Mutating a nanobody against a Chloroflexota DUF4365 protein

The target is a DUF4365 domain-containing protein from Chloroflexota.

Target sequence: MKTRTFRYLQGLREKYGPGIFGKIAQRLLALAFYDADFNVVAERSVQGDDIAVANSVGEKYALEVKTTDKETIPISKGNIDALKERASDGYLPLIAALRIQLLEDWVVANIPLSQLRPGTLPLSRLRAYRMRQLEGSICPAFEAVVNQHFSDVLSGGERYLIRVLDERRGGKP

Starting nanobody, with both chains numbered sequentially: QVQLVESGGGLVQVGGSLRLSCVVSGSVSSLGRMGWYRQAPGKRREMVADIGRSGNTYYAGSVKGRFTISRDNAKKTSYLQMNNVKPEDTGVYYCRLFFKEYYWGQGTQVTVSS

Predicted structure:
Amino acid sequence: MKTRTFRYLQGLREKYGPGIFGKIAQRLLALAFYDADFNVVAERSVQGDDIAVANSVGEKYALEVKTTDKETIPISKGNIDALKERASDGYLPLIAALRIQLLEDWVVANIPLSQLRPGTLPLSRLRAYRMRQLEGSICPAFEAVVNQHFSDVLSGGERYLIRVLDERRGGKP
Amino acid sequence: QVQLVESGGGLVQVGGSLRLSCVVSGSVSSLGRMGWYRQAPGKRREMVADIGRSGNTYYAGSVKGRFTISRDNAKKTSYLQMNNVKPEDTGVYYCRLFFKEYYWGQGTQVTVSS
Repeated sequence: MKTRTFRYLQGLREKYGPGIFGKIAQRLLALAFYDADFNVVAERSVQGDDIAVANSVGEKYALEVKTTDKETIPISKGNIDALKERASDGYLPLIAALRIQLLEDWVVANIPLSQLRPGTLPLSRLRAYRMRQLEGSICPAFEAVVNQHFSDVLSGGERYLIRVLDERRGGKP
Repeated sequence: QVQLVESGGGLVQVGGSLRLSCVVSGSVSSLGRMGWYRQAPGKRREMVADIGRSGNTYYAGSVKGRFTISRDNAKKTSYLQMNNVKPEDTGVYYCRLFFKEYYWGQGTQVTVSS
């Protein structure tokens, strides 16, 4: 990730704190999928925060999204159950992780659901299951989204991004 | 190098019609999502319409039912058909392409007169 994008994300995290920043990062990532020609089907669930996307060529992804200061991420039973439910609906279950303390890109990984347990998951395990083609499309789109929306997110927070996504999802005539 | 060129802007009377075109040139292996944005004096640039590779369309509420976006992938062109125009449609219209990053045209002026 470029230094400007990294500084923007750190500024957002500093202003809003890690909890709200996680929701902001998820919505920015949902916009990146939209710009990469996916429809955003859902970006939140009752069982956890996730993104469900689909495109016209039949690619369907359900993402559990994590931001972290550490080399690990927490995975809950609820996170695993939500991914399993999406998998039963034909979505490929993915984990997207961003380590905000370093100049790193998103790791987007298809770790087998049978290997997931509630607890702490090392980022090194995610890196073994990276979807590099998807990362090649999404990571540049995410940086473009952050750079385009930084000022409005800084002032308007999560509510601004909700409005932006509703407009893109607004397929209502 | 990727370039976007808008055309078709100009003066149009309230209730009239205008068609904008955006031609993409340069080394683009496949066209992704294409969109039209506008900027009125003193306002921020806003989305007007957007179209995906498969033809899925999205419209801002203020133009829904009046404007139609379309694309011709063979000609690397997107179109914005503006019908029943209103004074609030006045502004500079920009096309946008995402291909690894955002590309913007220089813009074309649309002025709606009473």

All structures and binding changes here are computed predictions, not measurements.

The first mutant is Arg33Lys + Gly52Phe. In CDR1, Arg33 packs against target Tyr34, hydrogen-bonds to its backbone and forms a salt bridge with target Asp37, which CDR2's Gly52 only grazes. Predicted affinity falls, so the starting design remains the baseline. No reliable complex emerges, though a phenyl ring may be too bulky for the glycine's place.

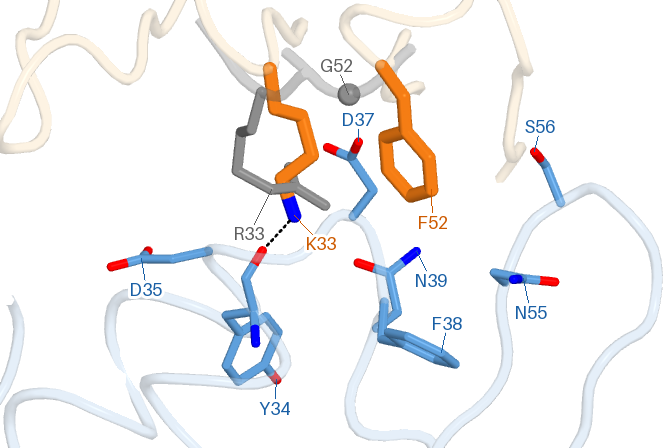
Arg33Lys + Gly52Phe near target Tyr34 and Asp37, with old side chains gray, new ones orange and target residues blue. Each close-up shows one of several predicted models, with close polar atoms joined by dashes; the description keeps to bonds found in a majority of the models.

Phe98Leu + Tyr102Glu alters CDR3. Phe98 lies against target Asp35 and Ala141, while Tyr102 hydrogen-bonds to target Asp35 and Gln148 and packs against both and Ala144. Computed binding goes down. The binding mode is uncertain, but two rings are gone, and glutamate could be repelled by Asp35.

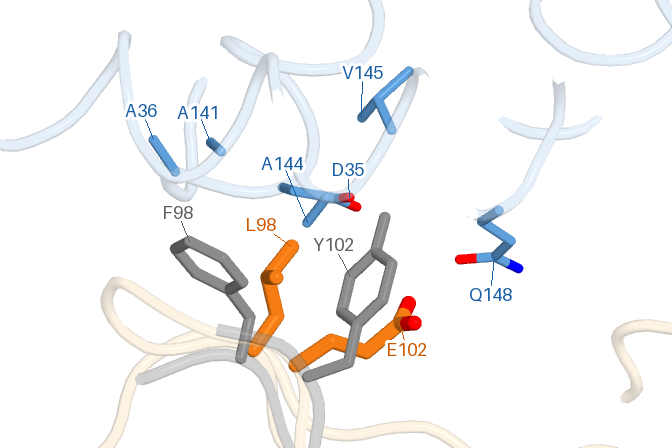
Phe98Leu + Tyr102Glu on the baseline's pose, near target Asp35, Ala141 and Gln148.

Arg33Lys + Tyr102Phe changes the residue bridging to target Asp37 and removes the hydroxyl near target Asp35 and Gln148. The pair underperforms in silico, with no dependable placement. Although both mutations are conservative, together they may give up too many polar contacts.

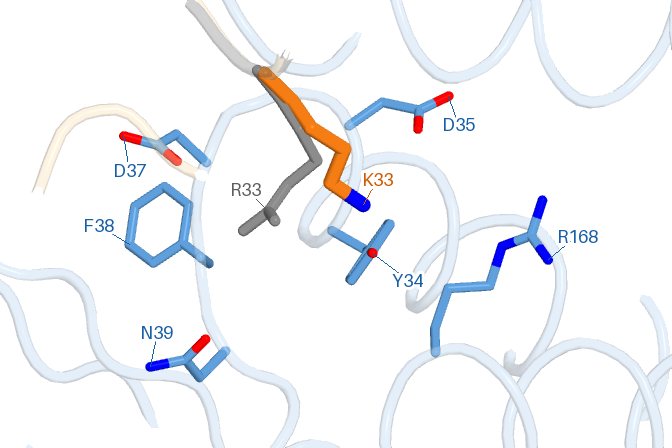
Arg33Lys on the baseline's pose, near target Tyr34 and Asp37.

In Arg33His + Phe98Tyr, the original residues again contact target Tyr34 and Asp37, and target Asp35 and Ala141, respectively. The predicted effect is negative, and the complex is poorly defined. Histidine is shorter than arginine and mostly neutral, and the added hydroxyl may fit badly, but either could be responsible.

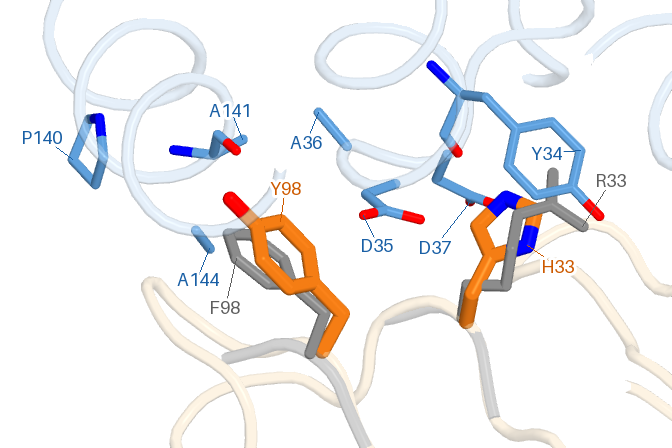
Arg33His + Phe98Tyr on the baseline's pose, near target Tyr34, Asp37 and Ala141.

Gly32Ile + Arg33Lys pairs a CDR1 glycine that has no lasting target contact with the arginine on target Tyr34 and Asp37. Predicted affinity rises sharply, and this becomes the baseline. Ile32 packs against target Ala36, and Lys33 keeps both Tyr34 contacts without the salt bridge. Binder Ser54 gains a hydrogen bond to target Ser56, while binder Arg96 and Tyr102 lose theirs to target Gln148. Isoleucine may add nonpolar contact or stiffen the loop, but neither mutation is tested alone.

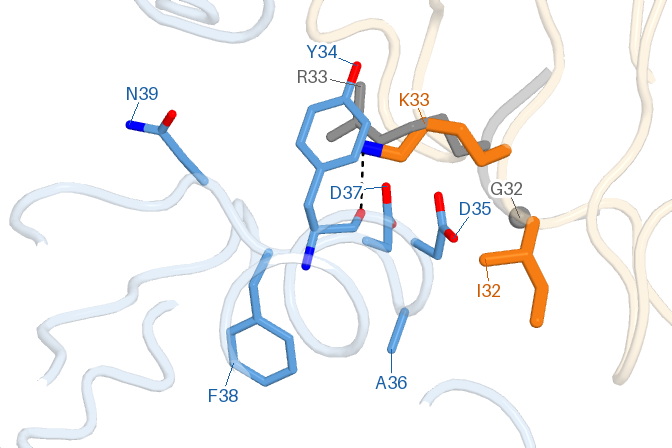
Gly32Ile + Arg33Lys near target Tyr34, Ala36 and Asp37.

Lys33Ile replaces the lysine that packs on target Tyr34 and bonds to its backbone. It is predicted to be severely damaging, and no credible pose is found. Isoleucine's side chain cannot donate a hydrogen bond, so the position probably needs a long, positively charged donor.

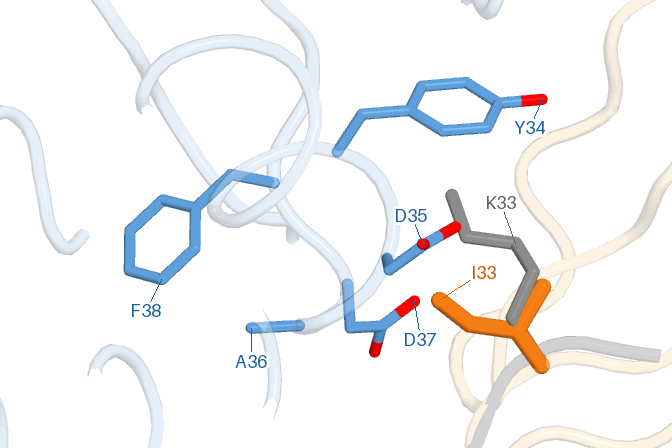
Lys33Ile on the baseline's pose, near target Tyr34 and Asp37.

Asn56Glu + Thr57Arg changes two loosely engaged CDR2 residues. Asn56 brushes target Ser56, Gly171 and Pro173, and Thr57 skims target Gly170 to Lys172. Computed binding goes up, and both mutations join the baseline. Glu56 packs on target Gly171, while Arg57 pairs backbone to backbone with target Lys172 and hydrogen-bonds to the backbone of Pro173. Binder Ile32 also reaches target Asp37. Together, the new residues seem to secure the target's C-terminal loop.

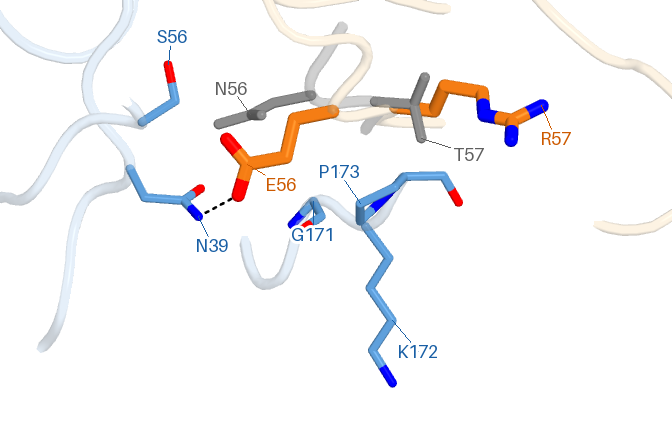
Asn56Glu + Thr57Arg near target Gly171, Lys172 and Pro173.

Ser54Gly removes the CDR2 side chain at a position that hydrogen-bonds to target Ser56. It is predicted to be tolerated, with essentially no change, and the baseline keeps its serine. Glycine hardly reaches Ser56, suggesting that the bond is worth little, perhaps because water can replace it.

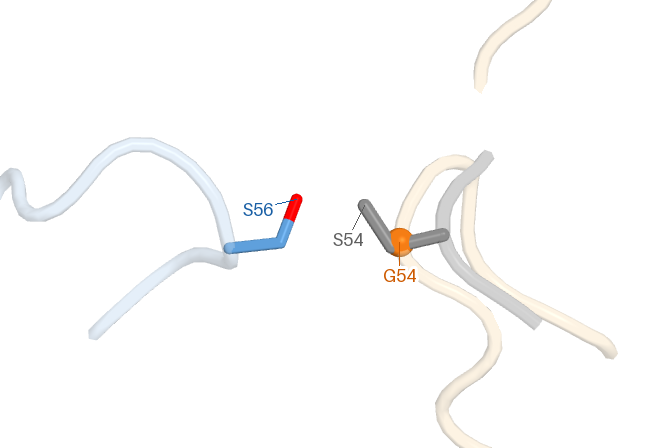
Ser54Gly beside target Ser56.

Next comes Tyr58Val + Phe98Trp. CDR2's Tyr58 packs against target Tyr34, Arg168 and Gly171, and Phe98 rests on target Ala141. Predicted affinity falls steeply. Val58 retains only Arg168, Trp98 spreads over target Ala36, Ser137 and Ala141, and the nanobody shifts. Some contacts form elsewhere, but binder Lys33 stops packing on target Tyr34, framework Tyr37 loses its bond to target Arg168, and binder Arg57 unpairs from target Lys172. Shrinking one ring position while enlarging another probably unseats the interface.

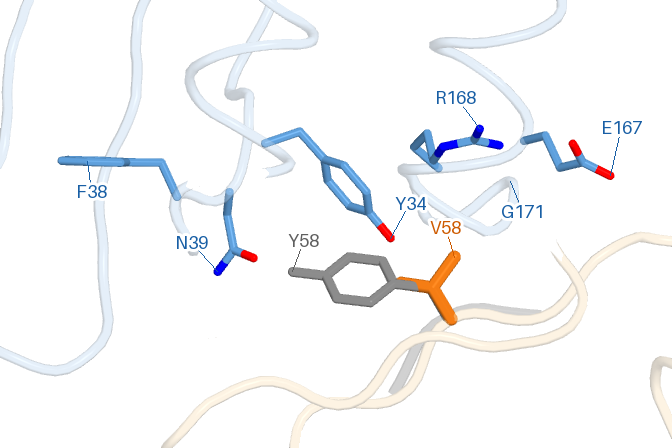
Tyr58Val near target Tyr34, Arg168 and Gly171.

Arg53Lys + Phe98Gly involves CDR2's Arg53, whose backbone bonds to target Asp37, and the ring on target Ala141. The predicted effect is strongly negative, leaving no trustworthy complex. Lysine could keep a backbone bond, whereas glycine cannot cover Ala141, so the missing ring is the likelier cause, though this is not isolated.

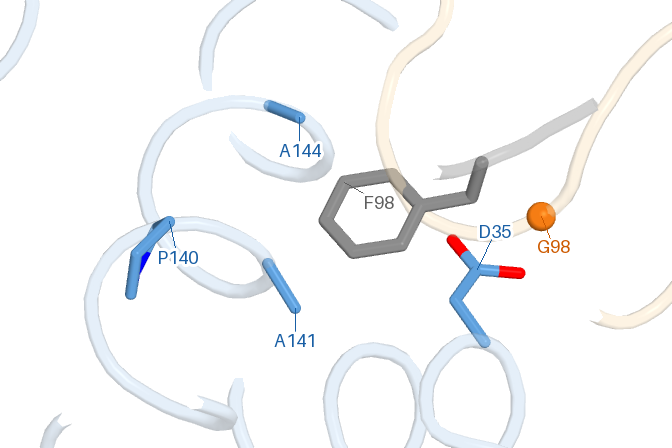
Phe98Gly on the baseline's pose, near target Asp35, Ala141 and Ala144.

Arg53Ser changes only that arginine, still held to target Asp37 through its backbone. The mutant outperforms the baseline in silico and replaces it. Ser53 keeps the backbone bond and adds hydrogen bonds to target Asp37 and Ser56. Binder Ser54 trades its bond to target Ser56 for packing, Tyr58 gains target Arg169, and Ile32 leaves target Asp37. A short hydroxyl apparently suits these loops better than a long cation, even beside an aspartate.

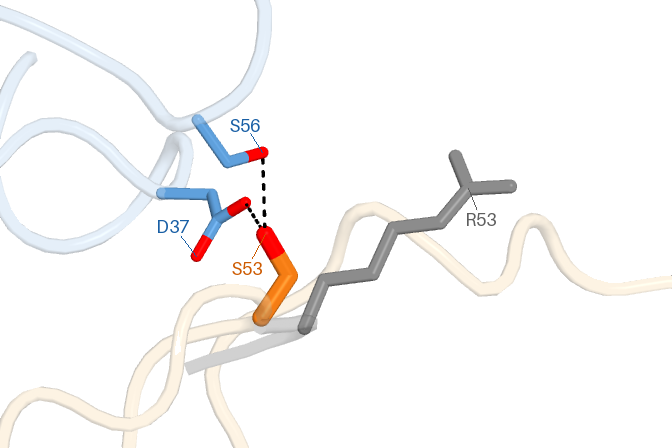
Arg53Ser beside target Asp37 and Ser56.

Ser53Arg + Glu56Asn restores two starting residues. Ser53 bonds to target Asp37 and Ser56, and Glu56 now packs on target Asn39 and Gly171. Computed binding goes down sharply. Arg53 keeps only the backbone bond, Asn56 keeps only Gly171, and binder Lys33 loses a bond to the backbone of target Phe38, despite a few new contacts nearby. The drop exceeds the earlier gain from serine, hinting that Glu56 also contributes.

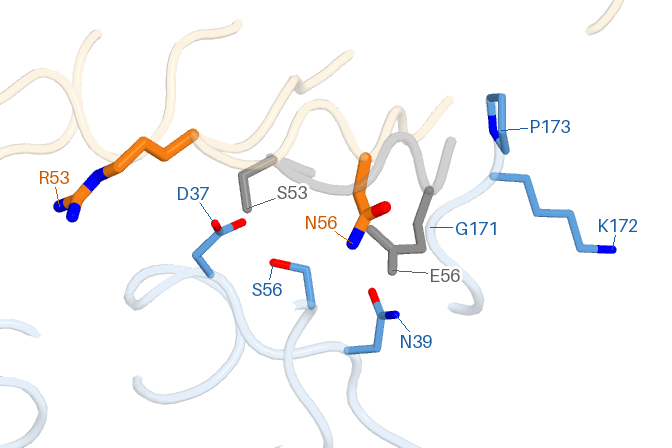
Ser53Arg + Glu56Asn near target Asp37, Asn39, Ser56 and Gly171.

Tyr58Asp replaces the ring that touches target Tyr34, Arg168, Arg169 and Gly171. It underperforms badly in silico, and the model cannot place it with confidence. Neighboring arginines might seem to invite an acid, but broad ring packing appears to matter more, consistent with the valine mutant.

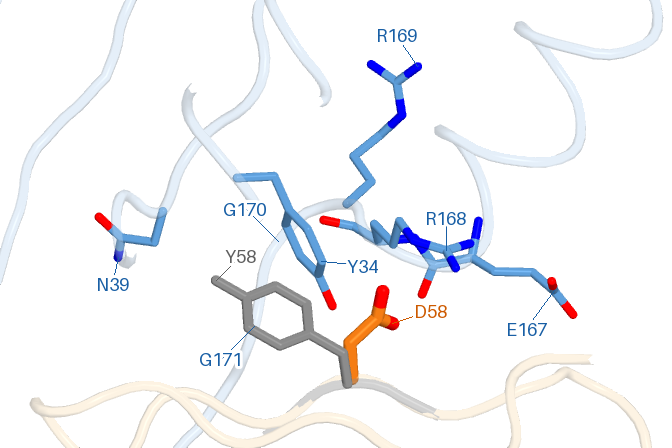
Tyr58Asp on the baseline's pose, near target Tyr34, Arg168 and Arg169.

Asp50Asn + Gly55Asp moves a negative charge within CDR2. Asp50 hydrogen-bonds to and packs against target Tyr34, while Gly55 lightly touches target Lys172 and Pro173. The pair is predicted to be highly damaging, and no settled pose results. Asparagine may accept the tyrosine's hydrogen bond less well, or the turn may need glycine's flexibility.

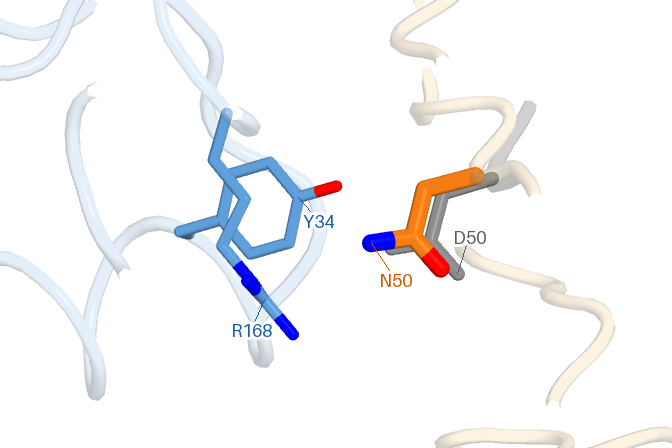
Asp50Asn on the baseline's pose, near target Tyr34 and Arg168.

Leu31Glu changes a CDR1 leucine that packs against target Val57. Predicted affinity falls a long way. Glu31 makes only glancing contact with target Val57 and Asp37, and binder Tyr58 loses target Arg169. The likely cost is exchanging a hydrophobic contact for a negative charge near an aspartate.

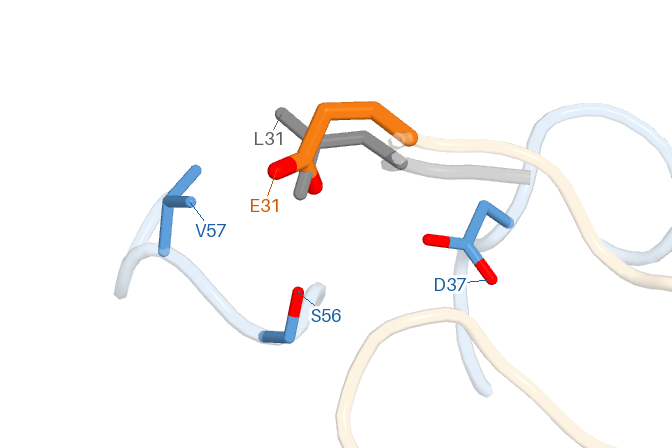
Leu31Glu near target Asp37 and Val57.

The best design overall carries Gly32Ile + Arg33Lys + Arg53Ser + Asn56Glu + Thr57Arg. Its predicted binding is far better than the starting nanobody's, and its interface is modelled with confidence.

Final sequence: QVQLVESGGGLVQVGGSLRLSCVVSGSVSSLIKMGWYRQAPGKRREMVADIGSSGERYYAGSVKGRFTISRDNAKKTSYLQMNNVKPEDTGVYYCRLFFKEYYWGQGTQVTVSS

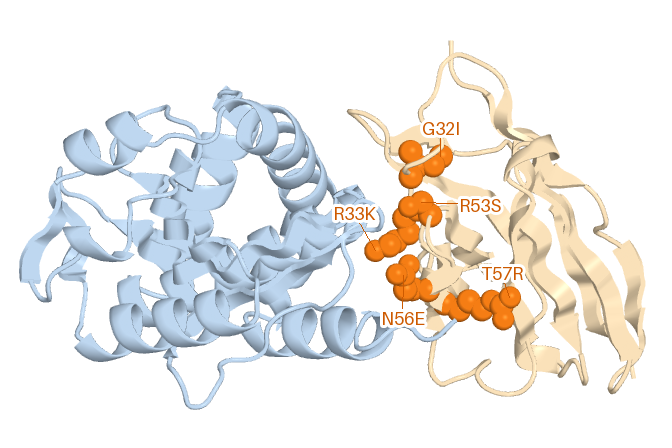
The final complex, with the target pale blue, the nanobody pale orange and side chains that differ from the start as orange spheres.

The predictions favor a binder that surrounds target Tyr34 with a long, positive donor at position 33, an aromatic ring at 58 and, less certainly, an aspartate at 50. They favor hydrophobic Leu31 against target Val57 and a small hydroxyl at 53 between target Asp37 and Ser56. Ile32 is favored together with Lys33, although it has no steady contact in the final model, and Glu56 together with Arg57 along the target's C-terminal loop. Binder position 54 can do without its side chain.

On the target's helices, the predictions favor keeping binder Phe98 and Tyr102 over Asp35, Ala141 and Ala144, though both were changed only in double mutants. The salt bridges from binder Arg96 to target Asp35 and binder Arg44 to target Asp152 persist but are untested. The clearest things to avoid, by these predictions, are an acid at 31 or 58 and a branched hydrophobe at 33. Replacing Gly52 or Gly55 also warrants caution, and a nearby opposite charge on the target is not reason enough to choose a residue.